A lysine on a helix of the bacterial quinol monooxygenase YgiN sits at the center of this binding site, where the starting antibody Fv meets it with both acidic and hydrophobic side chains. All structures and outcomes here are computed rather than measured, and real binding may differ.

Target sequence: MKSFLFTLAAAFLLMTTAPAAEAPYRHVVLFKFKDSASPEQVQDIEKAFGELATKIDTVKGYEWGINVSPEGLNDGFTHCFFVTFADKAGLEVYLPHAAHQEFVKQLKPLLDKVCVVDYVAK

Starting binder: VH: QVQLVQSGAEVKKPGASVKVSCKAFGYNFIQYDMHWVRQAPGQGLEWVGWIDPLIGITRYAQKFQGRVTMTRDTSISTAYMELSRLRSDDTAVYYCARDLDPSSDDAFDYWGQGTMVTVSS VL: DIQMTQSPSSVSASVGDRVTIACQASQSVDYVYNWYQQRPGKAPQLLIYKASTLQSGVPSRFSGSGSGTDFTLTINSLQPEDFATYYCQQAYDYSATFGGGTKLEIK

The predicted pose of the binder on its target:
């Protein structure tokens, strides 16, 4: 019968935390594929992007989805890939990385257009 | 029709910089790598470097490393080459050239008209 | 860097002649090399890529052969428009090295 000595240890750990961590760096990528790109070719890119995110150690978060926005303001973009780094240095490792360059070679023949938004989380 | 149109001739003094532009027409600019090649008067062709206009990654010939910067503006389908700390032996015609194959080839199927850069004291 | 040595540096020939231009790489480039034509005062133009594939619009009198370290460009039955300078170029590595050029002059 001893229930309440853990609270002081938790409070101490919270009191020793450093100032707020640097805000994440977000790399948001929108694709529109050529009309000539087959569903299989598009699926290959979807798979390859997910694999890419696991090959590069600076990627701290990854998700993607199909654009289902109903407002008609998407300029024909169909795919959104949301990549998170700890900071800008993570992106600077990611962009020239050999795995990324291989992915880009696979992507380019199928790509109609791209939009990239990079920001530091607020 | 595929066309590469370059900026006009430049006359520079030693130690200055020059920035040459190359505007692309008739194809999807981000899909093909852009190369820069120079030719000194009466001499052969010399590769300067390339840029991937999709992701902005560059590679320069070792001779130019530290003096050349290649950039692009995808909104106007334009590539740029800037060469700094100019010397008299940088006097040449500078060409932009498109890579034939978006996946792996380094054959240059379309060339700009060339930009004469003259470096003289 | 892969060095490309081109020979001869110049050649004189007549319309109707067959001409061969040689290129040698300092190490194997397999089939990954190209040929260009440059007329005086003009930008180079791609003739042949990947050793033997003719670029669109290039006449069949042009041909390329060889692999590894020794390559040739052959022009069968020379025409007046063929008098120009010719360059080989390796594309095997990142440096895109050119040969020194061969000037083809009318005899």
């Amino acid at each position: 019968m001893k229930s309440f000595l853990f609270t002081l240890a938790a409070a101490f750990l919270l009191m020793t935390t450093a100032p707020a961590a640097e805000a994440p760096y977000r790399h948001v990528v929108l694709f529109k594929f050529k009309d000539s790109a087959s569903p299989e070719q598009v699926q290959d890119i979807e798979k390859a992007f997910g694999e890419l995110a696991t090959k590069i150690d600076t990627v701290k978060g990854y998700e993607w989805g199909i654009n289902v926005s109903p407002e008609g303001l998407n300029d024909g973009f169909t795919h959104c890939f949301f990549v998170t780094f700890a900071d800008k240095a993570g992106l600077e490792v990611y962009l020239p990385h050999a795995a990324h360059q291989e992915f880009v070679k696979q992507l380019k023949p199928l790509l109609d257009k791209v939009c990239v938004v990079d920001y530091v989380a607020k | 029709q595929v066309q590469l149109v370059q900026s006009g001739a430049e006359v520079k003094k030693p130690g200055a910089s020059v920035k040459v532009s190359c505007k692309a027409f008739g194809y999807n600019f981000i899909q093909y790598d852009m190369h820069w090649v120079r030719q000194a008067p009466g001499q052969g062709l010399e590769w300067v470097g390339w840029i991937d206009p999709l992701i902005g990654i560059t590679r320069y010939a070792q001779k130019f490393q530290g003096r050349v910067t290649m950039t692009r503006d995808t909104s106007i389908s334009t590539a740029y080459m800037e060469l700094s700390r100019l010397r008299s032996d940088d006097t040449a015609v500078y060409y932009c050239a498109r890579d034939l194959d978006p996946s792996s080839d380094d054959a240059f199927d379309y060339w700009g008209q060339g930009t004469m850069v003259t470096v003289s004291s | 860097d892969i060095q490309m040595t081109q020979s001869p540096s110049s050649v004189s020939a007549s319309v109707g002649d067959r001409v061969t231009i040689a290129c040698q790489a300092s190490q194997s480039v397999d089939y990954v090399y190209n040929w260009y034509q440059q007329r005086p005062g003009k930008a180079p133009q791609l003739l042949i890529y990947k050793a033997s594939t003719l670029q669109s619009g290039v006449p069949s009198r042009f041909s390329g052969s060889g692999s590894g370290t020794d390559f040739t460009l052959t022009i069968n039955s020379l025409q007046p428009e063929d008098f120009a300078t010719y360059y080989c170029q390796q594309a095997y590595d990142y440096s895109a090295t050119f040969g020194g050029g061969t000037k083809l002059e009318i005899k």

Binder residues are marked HC (heavy chain) or LC (light chain), while unmarked residues, such as that lysine, Lys108, belong to the target. Numbering is sequential along each chain. Each variant is compared with the parent sequence, the best design so far.

## HC L54F+I57F

Is predicted binding stronger or weaker with HC L54F+I57F?

Weaker. In the parent's CDR-H2, HC Leu54 rests against Lys108, Leu111 and Val114, and HC Ile57 against Pro96. The variant has no reliable modelled pose. The rings may be too bulky, but neither edit can be blamed alone.

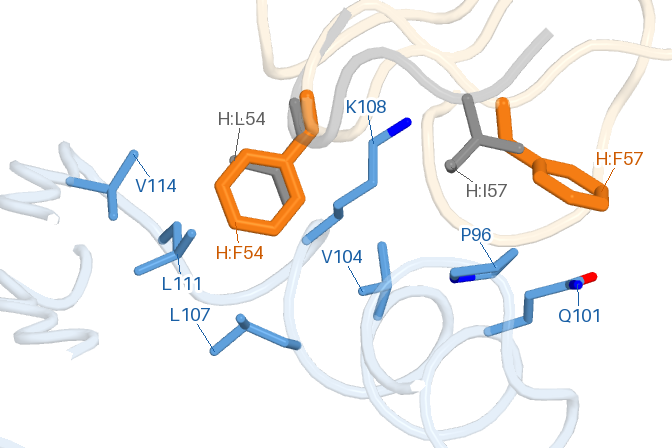
HC L54F+I57F near Pro96, Lys108, Leu111 and Val114, with old side chains gray, new ones orange and target residues blue. Dashes in these pictures mark polar contacts in a single prediction; the text goes by what most predictions agree on, which may be fewer bonds.

## HC Q31L

With HC Q31L, would you expect a stronger or weaker binder?

Stronger, by prediction. HC Gln31 in CDR-H1 hydrogen-bonds to Lys34 and the backbone of Lys108 and Leu111. Leucine instead lies against Leu111, which HC Leu54 releases. Hydrophobic contact seems worth more here than polar bonds that compete with water. The edit is carried forward.

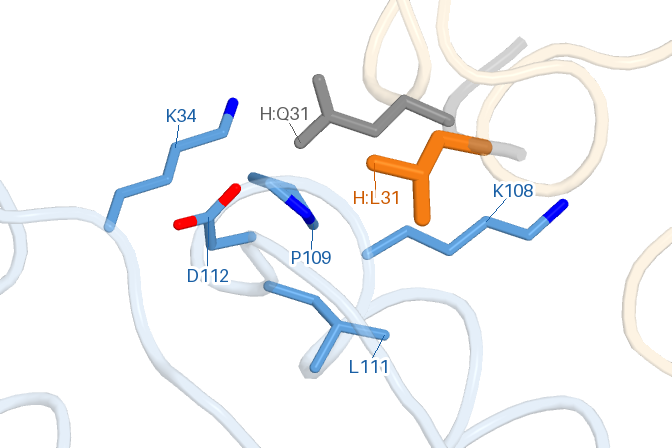
HC Q31L beside Lys34, Lys108 and Leu111.

## HC D52W+I57Y

Does HC D52W+I57Y disrupt the modelled association?

Yes, severely. In the parent, HC Asp52 forms a salt bridge with Lys108, and HC Ile57 contacts Pro96 and Gln101. The variant cannot be placed with confidence. Lost charge pairing, added bulk or both could be responsible.

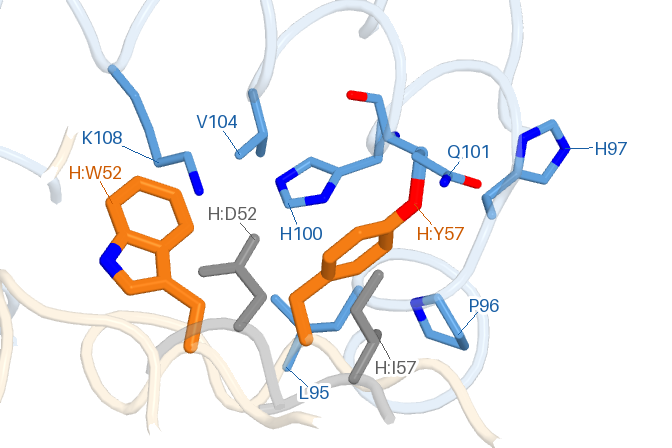
HC D52W+I57Y near Pro96, Gln101 and Lys108.

## HC I30W

Is HC I30W predicted to make the binder stick better?

No, predicted binding stays roughly where it was. HC Ile30 only grazes Lys108 and Val114, whereas tryptophan spreads across Leu111, Asp112, Lys113 and Val114. However, HC Asn28 loses its hydrogen bond to the Asp112 backbone, and HC Leu31 loses Leu111. Gains and losses appear to cancel, and the parent sequence stays.

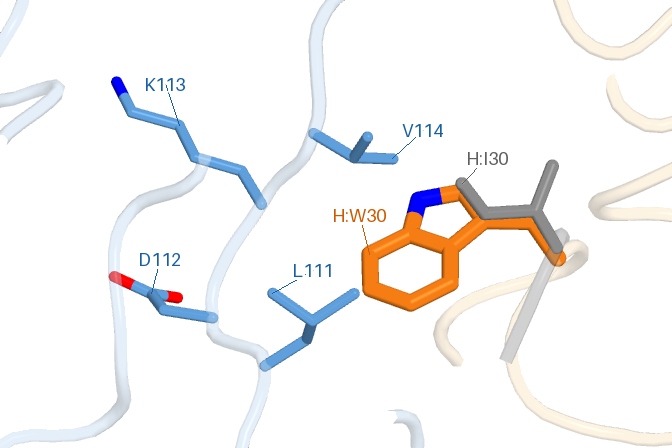
HC I30W alongside Leu111, Asp112, Lys113 and Val114.

## HC D52N+L54W+S103I

Is HC D52N+L54W+S103I harmful or helpful to the predicted complex?

Very harmful. The edits remove the charge that HC Asp52 offers Lys108, enlarge HC Leu54 beside that lysine, and replace HC Ser103, which brushes Pro109. No dependable pose emerges. Disturbance around Lys108 is a plausible cause, though the edits are not separated.

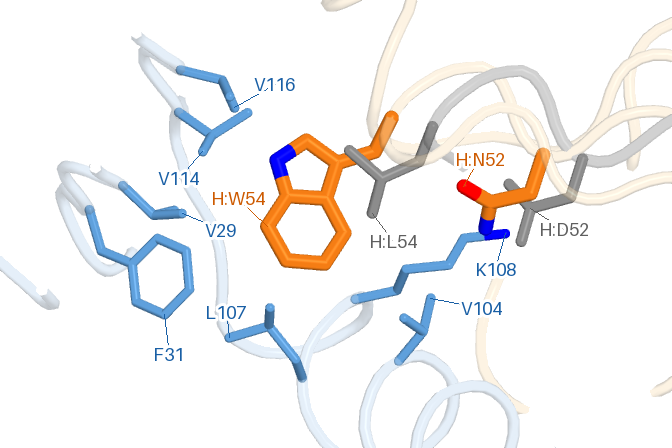
HC D52N+L54W near Val104, Lys108 and Val114.

## HC D33N+D106L+F108W

Which word fits the predicted binding of HC D33N+D106L+F108W: stronger or weaker?

Stronger. HC position 33 trades its salt bridge with Lys108 for a hydrogen bond. HC positions 106 and 108 in CDR-H3 make no lasting target contact before or after, yet HC Ser103 now settles against Pro109 and LC Tyr94 against Lys105. The loops may be repositioned indirectly, but no single edit earns the credit. All three are carried forward.

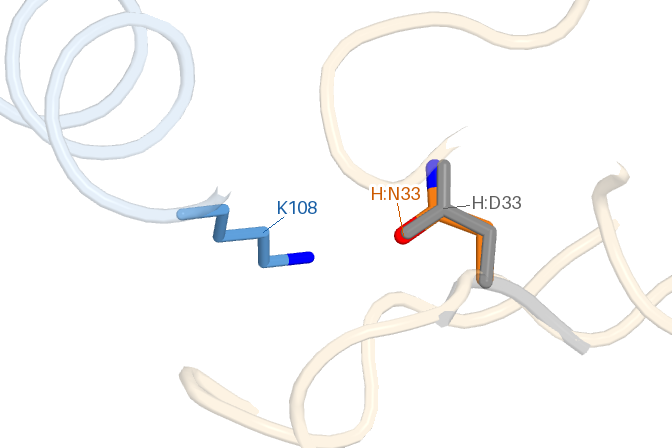
HC D33N beside Lys108.

## HC L31G + LC Y94A

Would HC L31G + LC Y94A give a stronger or weaker predicted binder?

Weaker. HC Gly31 gives up Leu111 and merely skims Lys108, while LC Ala94 in CDR-L3 loses the tyrosine's hydrogen bond and packing with Lys105. New contacts from HC Leu54 to Leu111 and HC Pro102 to Pro109 apparently fail to compensate for the trimmed side chains.

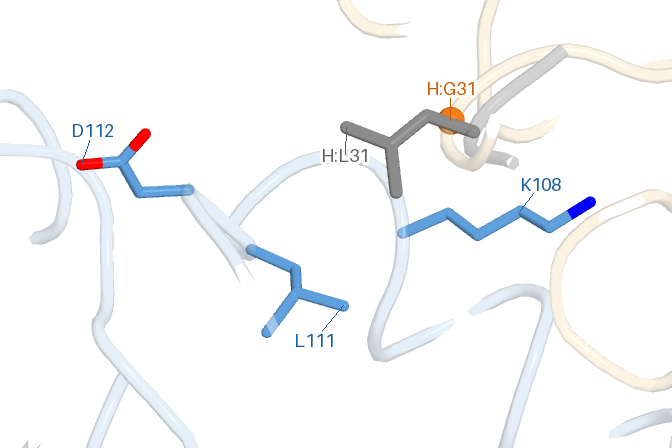
HC L31G near Lys108, Leu111 and Asp112.

## HC D52Y

Is HC D52Y expected to disrupt association with the target?

Yes, predicted association is badly disrupted. This edit alone removes the salt bridge to Lys108, and no trustworthy pose remains. Tryptophan and the much smaller asparagine also appear here in variants that fare poorly, which suggests that the negative charge matters, beyond size alone.

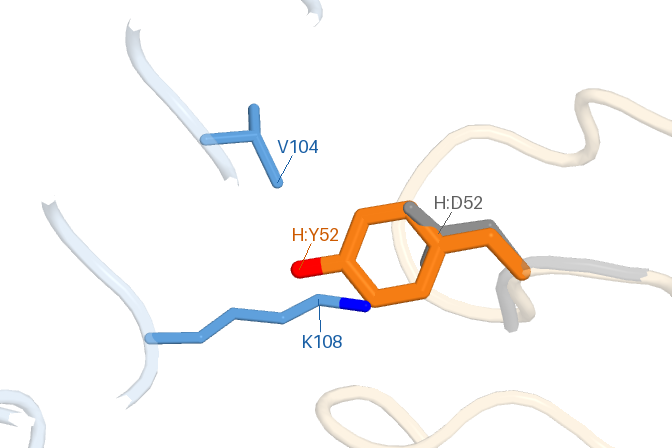
HC D52Y laid onto the earlier design's pose, beside Val104 and Lys108.

## HC L31Y+L54I+S103I

Does HC L31Y+L54I+S103I improve the binder's modelled grip?

No, it makes predicted binding far worse. In the parent, HC Leu31 meets Leu111, HC Leu54 meets Lys108 and HC Ser103 meets Pro109. Reshaping them together may spoil a close fit, but the variant's pose is too uncertain to show how.

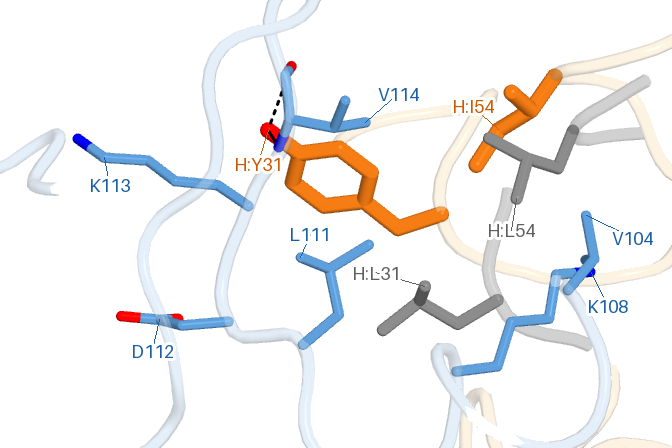
HC L31Y+L54I near Lys108, Leu111 and Val114.

## HC I55R+I57V

Does HC I55R+I57V harm or help the computed complex?

It helps. HC Arg55 keeps the isoleucine's contacts with His100 and Val104, adds packing against Gln101, and hydrogen-bonds to Gln101 and the Leu95 backbone. HC Val57 touches Leu95 as well as Pro96. LC Tyr94 gains contact with Gln101 but loses its hydrogen bond to Lys105. The pair may fit this helical surface more closely, and both edits enter the parent sequence.

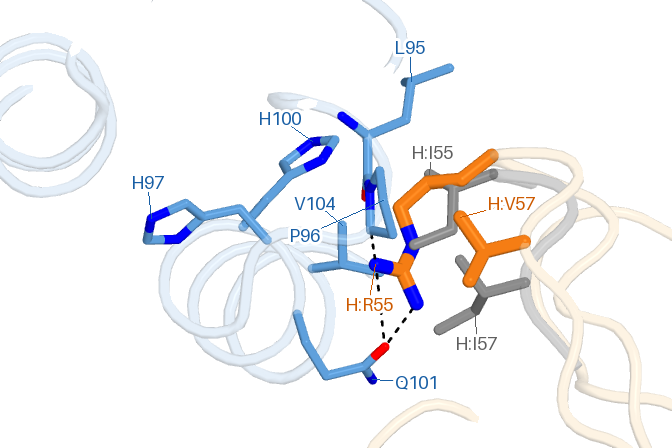
HC I55R+I57V near Leu95, Pro96, His100, Gln101 and Val104.

## HC R55I + LC Y94D

Stronger or weaker: which describes predicted binding for HC R55I + LC Y94D?

Neither; it is about equal. HC Ile55 retains His100 and Val104 without the arginine's hydrogen bonds, and HC Val57 loses Leu95. LC Asp94 exchanges the tyrosine's contacts with Gln101 and Lys105 for a salt bridge to Lys105. Charge pairing may be a workable alternative there, but the parent sequence stays.

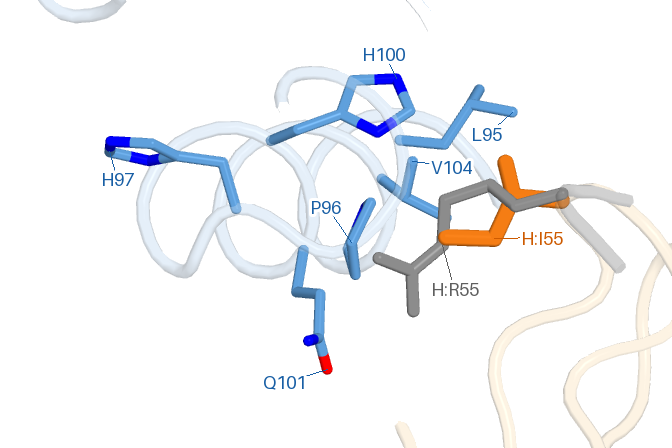
HC R55I near Leu95, His100, Gln101 and Val104.

## HC R55I

If only HC R55I is made, would you predict a stronger or weaker binder?

Neither; the prediction is comparable to before. The arginine's hydrogen bonds and the HC Val57 contact with Leu95 disappear again, while LC Tyr94 stops leaning on Gln101 and hydrogen-bonds to Glu102. Arginine thus seems dispensable, hinting that HC Val57 contributes to the earlier gain, though the contacts do not explain how. The parent keeps HC Arg55.

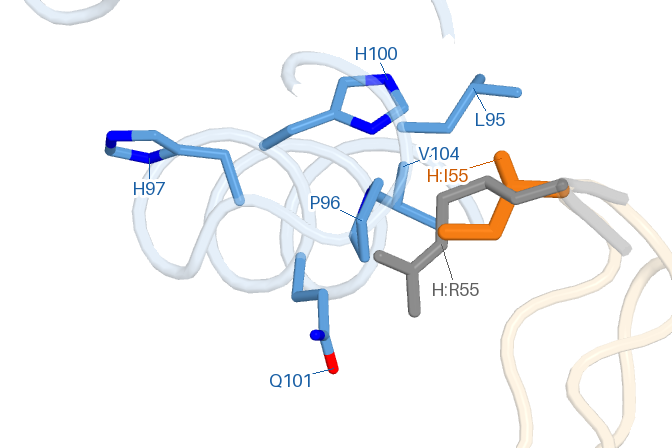
HC R55I beside His100, Gln101 and Val104.

## HC L31Q

Does HC L31Q disrupt the predicted association?

Yes, greatly. Glutamine again hydrogen-bonds to the backbone of Lys108 and Leu111, replacing the leucine's hydrophobic contact with Leu111. HC Leu54 regains Leu111 and Val114, but HC Ser103 loses Pro109. This reversal supports the inference that a nonpolar fit suits the position better than backbone hydrogen bonds.

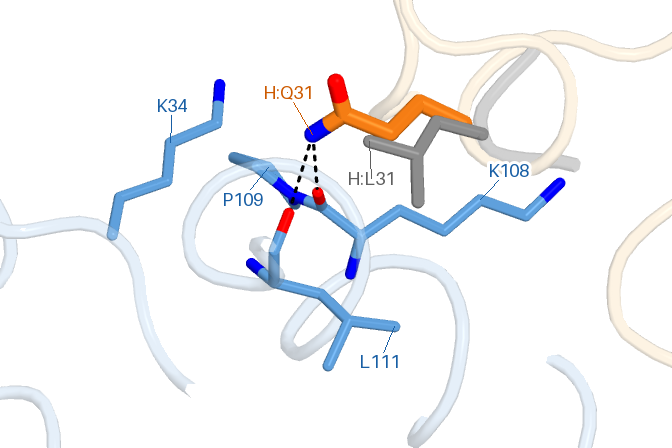
HC L31Q near Lys108, Pro109 and Leu111.

## HC L31D + LC Y94N

Is the binder expected to stick better with HC L31D + LC Y94N?

No, predicted binding is much worse. Short polar groups replace HC Leu31, which covers Leu111, and LC Tyr94, which engages Gln101 and Lys105. No convincing pose results. A charge beside Leu111 is probably unfavorable, though either edit could contribute.

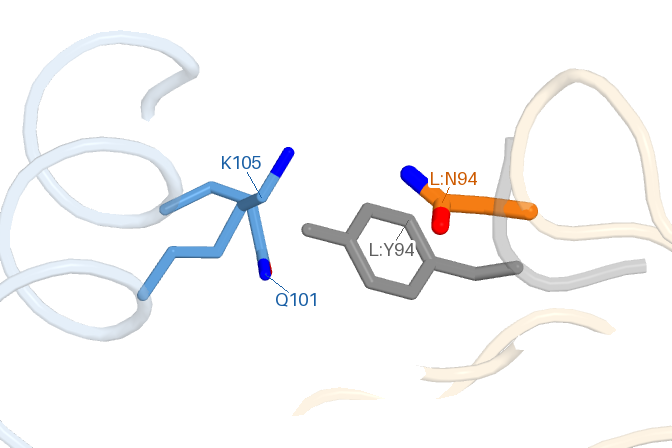
LC Y94N laid onto the earlier design's pose, beside Gln101 and Lys105.

## HC N33Y+P102E

Is HC N33Y+P102E harmful or helpful to the modelled complex?

Neither; it is roughly neutral. HC Tyr33 loses the asparagine's hydrogen bond to Lys108, making only glancing contact with it and Gln101. HC Glu102 preserves the proline's packing against Lys108, reaches Pro109 and forms a salt bridge with Lys34, while HC Ser103 loses Pro109. These changes seem to balance, and neither edit is kept.

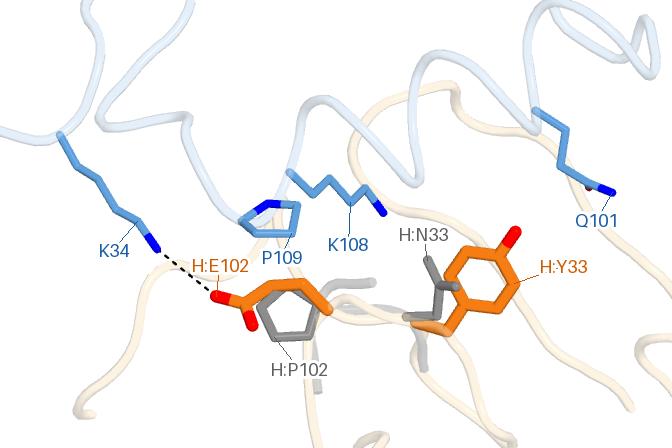
HC N33Y+P102E near Lys34, Gln101, Lys108 and Pro109.

## What the target asks of a binder

The best design carries HC Q31L+D33N+I55R+I57V+D106L+F108W with an unchanged LC. Its interface is confidently modelled, and its predicted binding is far better than the start's.

Final sequence: VH: QVQLVQSGAEVKKPGASVKVSCKAFGYNFILYNMHWVRQAPGQGLEWVGWIDPLRGVTRYAQKFQGRVTMTRDTSISTAYMELSRLRSDDTAVYYCARDLDPSSDLAWDYWGQGTMVTVSS VL: DIQMTQSPSSVSASVGDRVTIACQASQSVDYVYNWYQQRPGKAPQLLIYKASTLQSGVPSRFSGSGSGTDFTLTINSLQPEDFATYYCQQAYDYSATFGGGTKLEIK

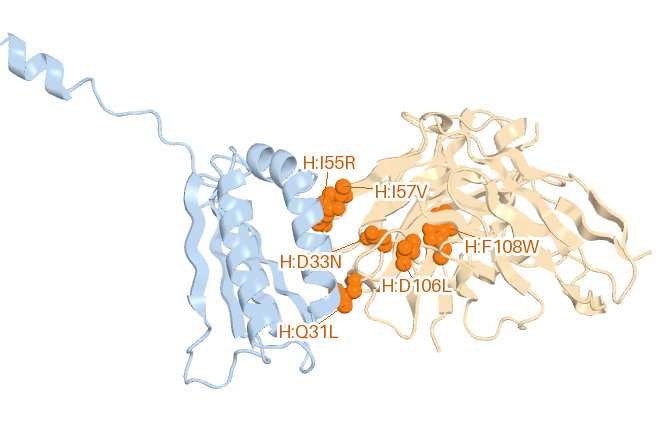
The whole final complex, with the target pale blue, the binder pale orange and side chains that differ from the start as orange spheres.

The predictions most clearly favor aspartate at HC 52, paired with Lys108, and leucine at HC 31, against Leu111. With less direct evidence, they favor aliphatic side chains of modest size at HC 54 and 57, serine at HC 103 beside Pro109, and HC Asn33 together with HC Leu106 and HC Trp108. HC 55 accepts arginine or isoleucine against His100 and Val104, and LC 94 appears to suit a side chain that engages Lys105.

The predictions argue against replacing HC Asp52 or putting a polar residue at HC 31. Aromatic rings at HC 54 or 57 also look best avoided, although they appear only alongside other edits. Extra contacts bring no predicted gain where they displace existing ones, as with tryptophan at HC 30.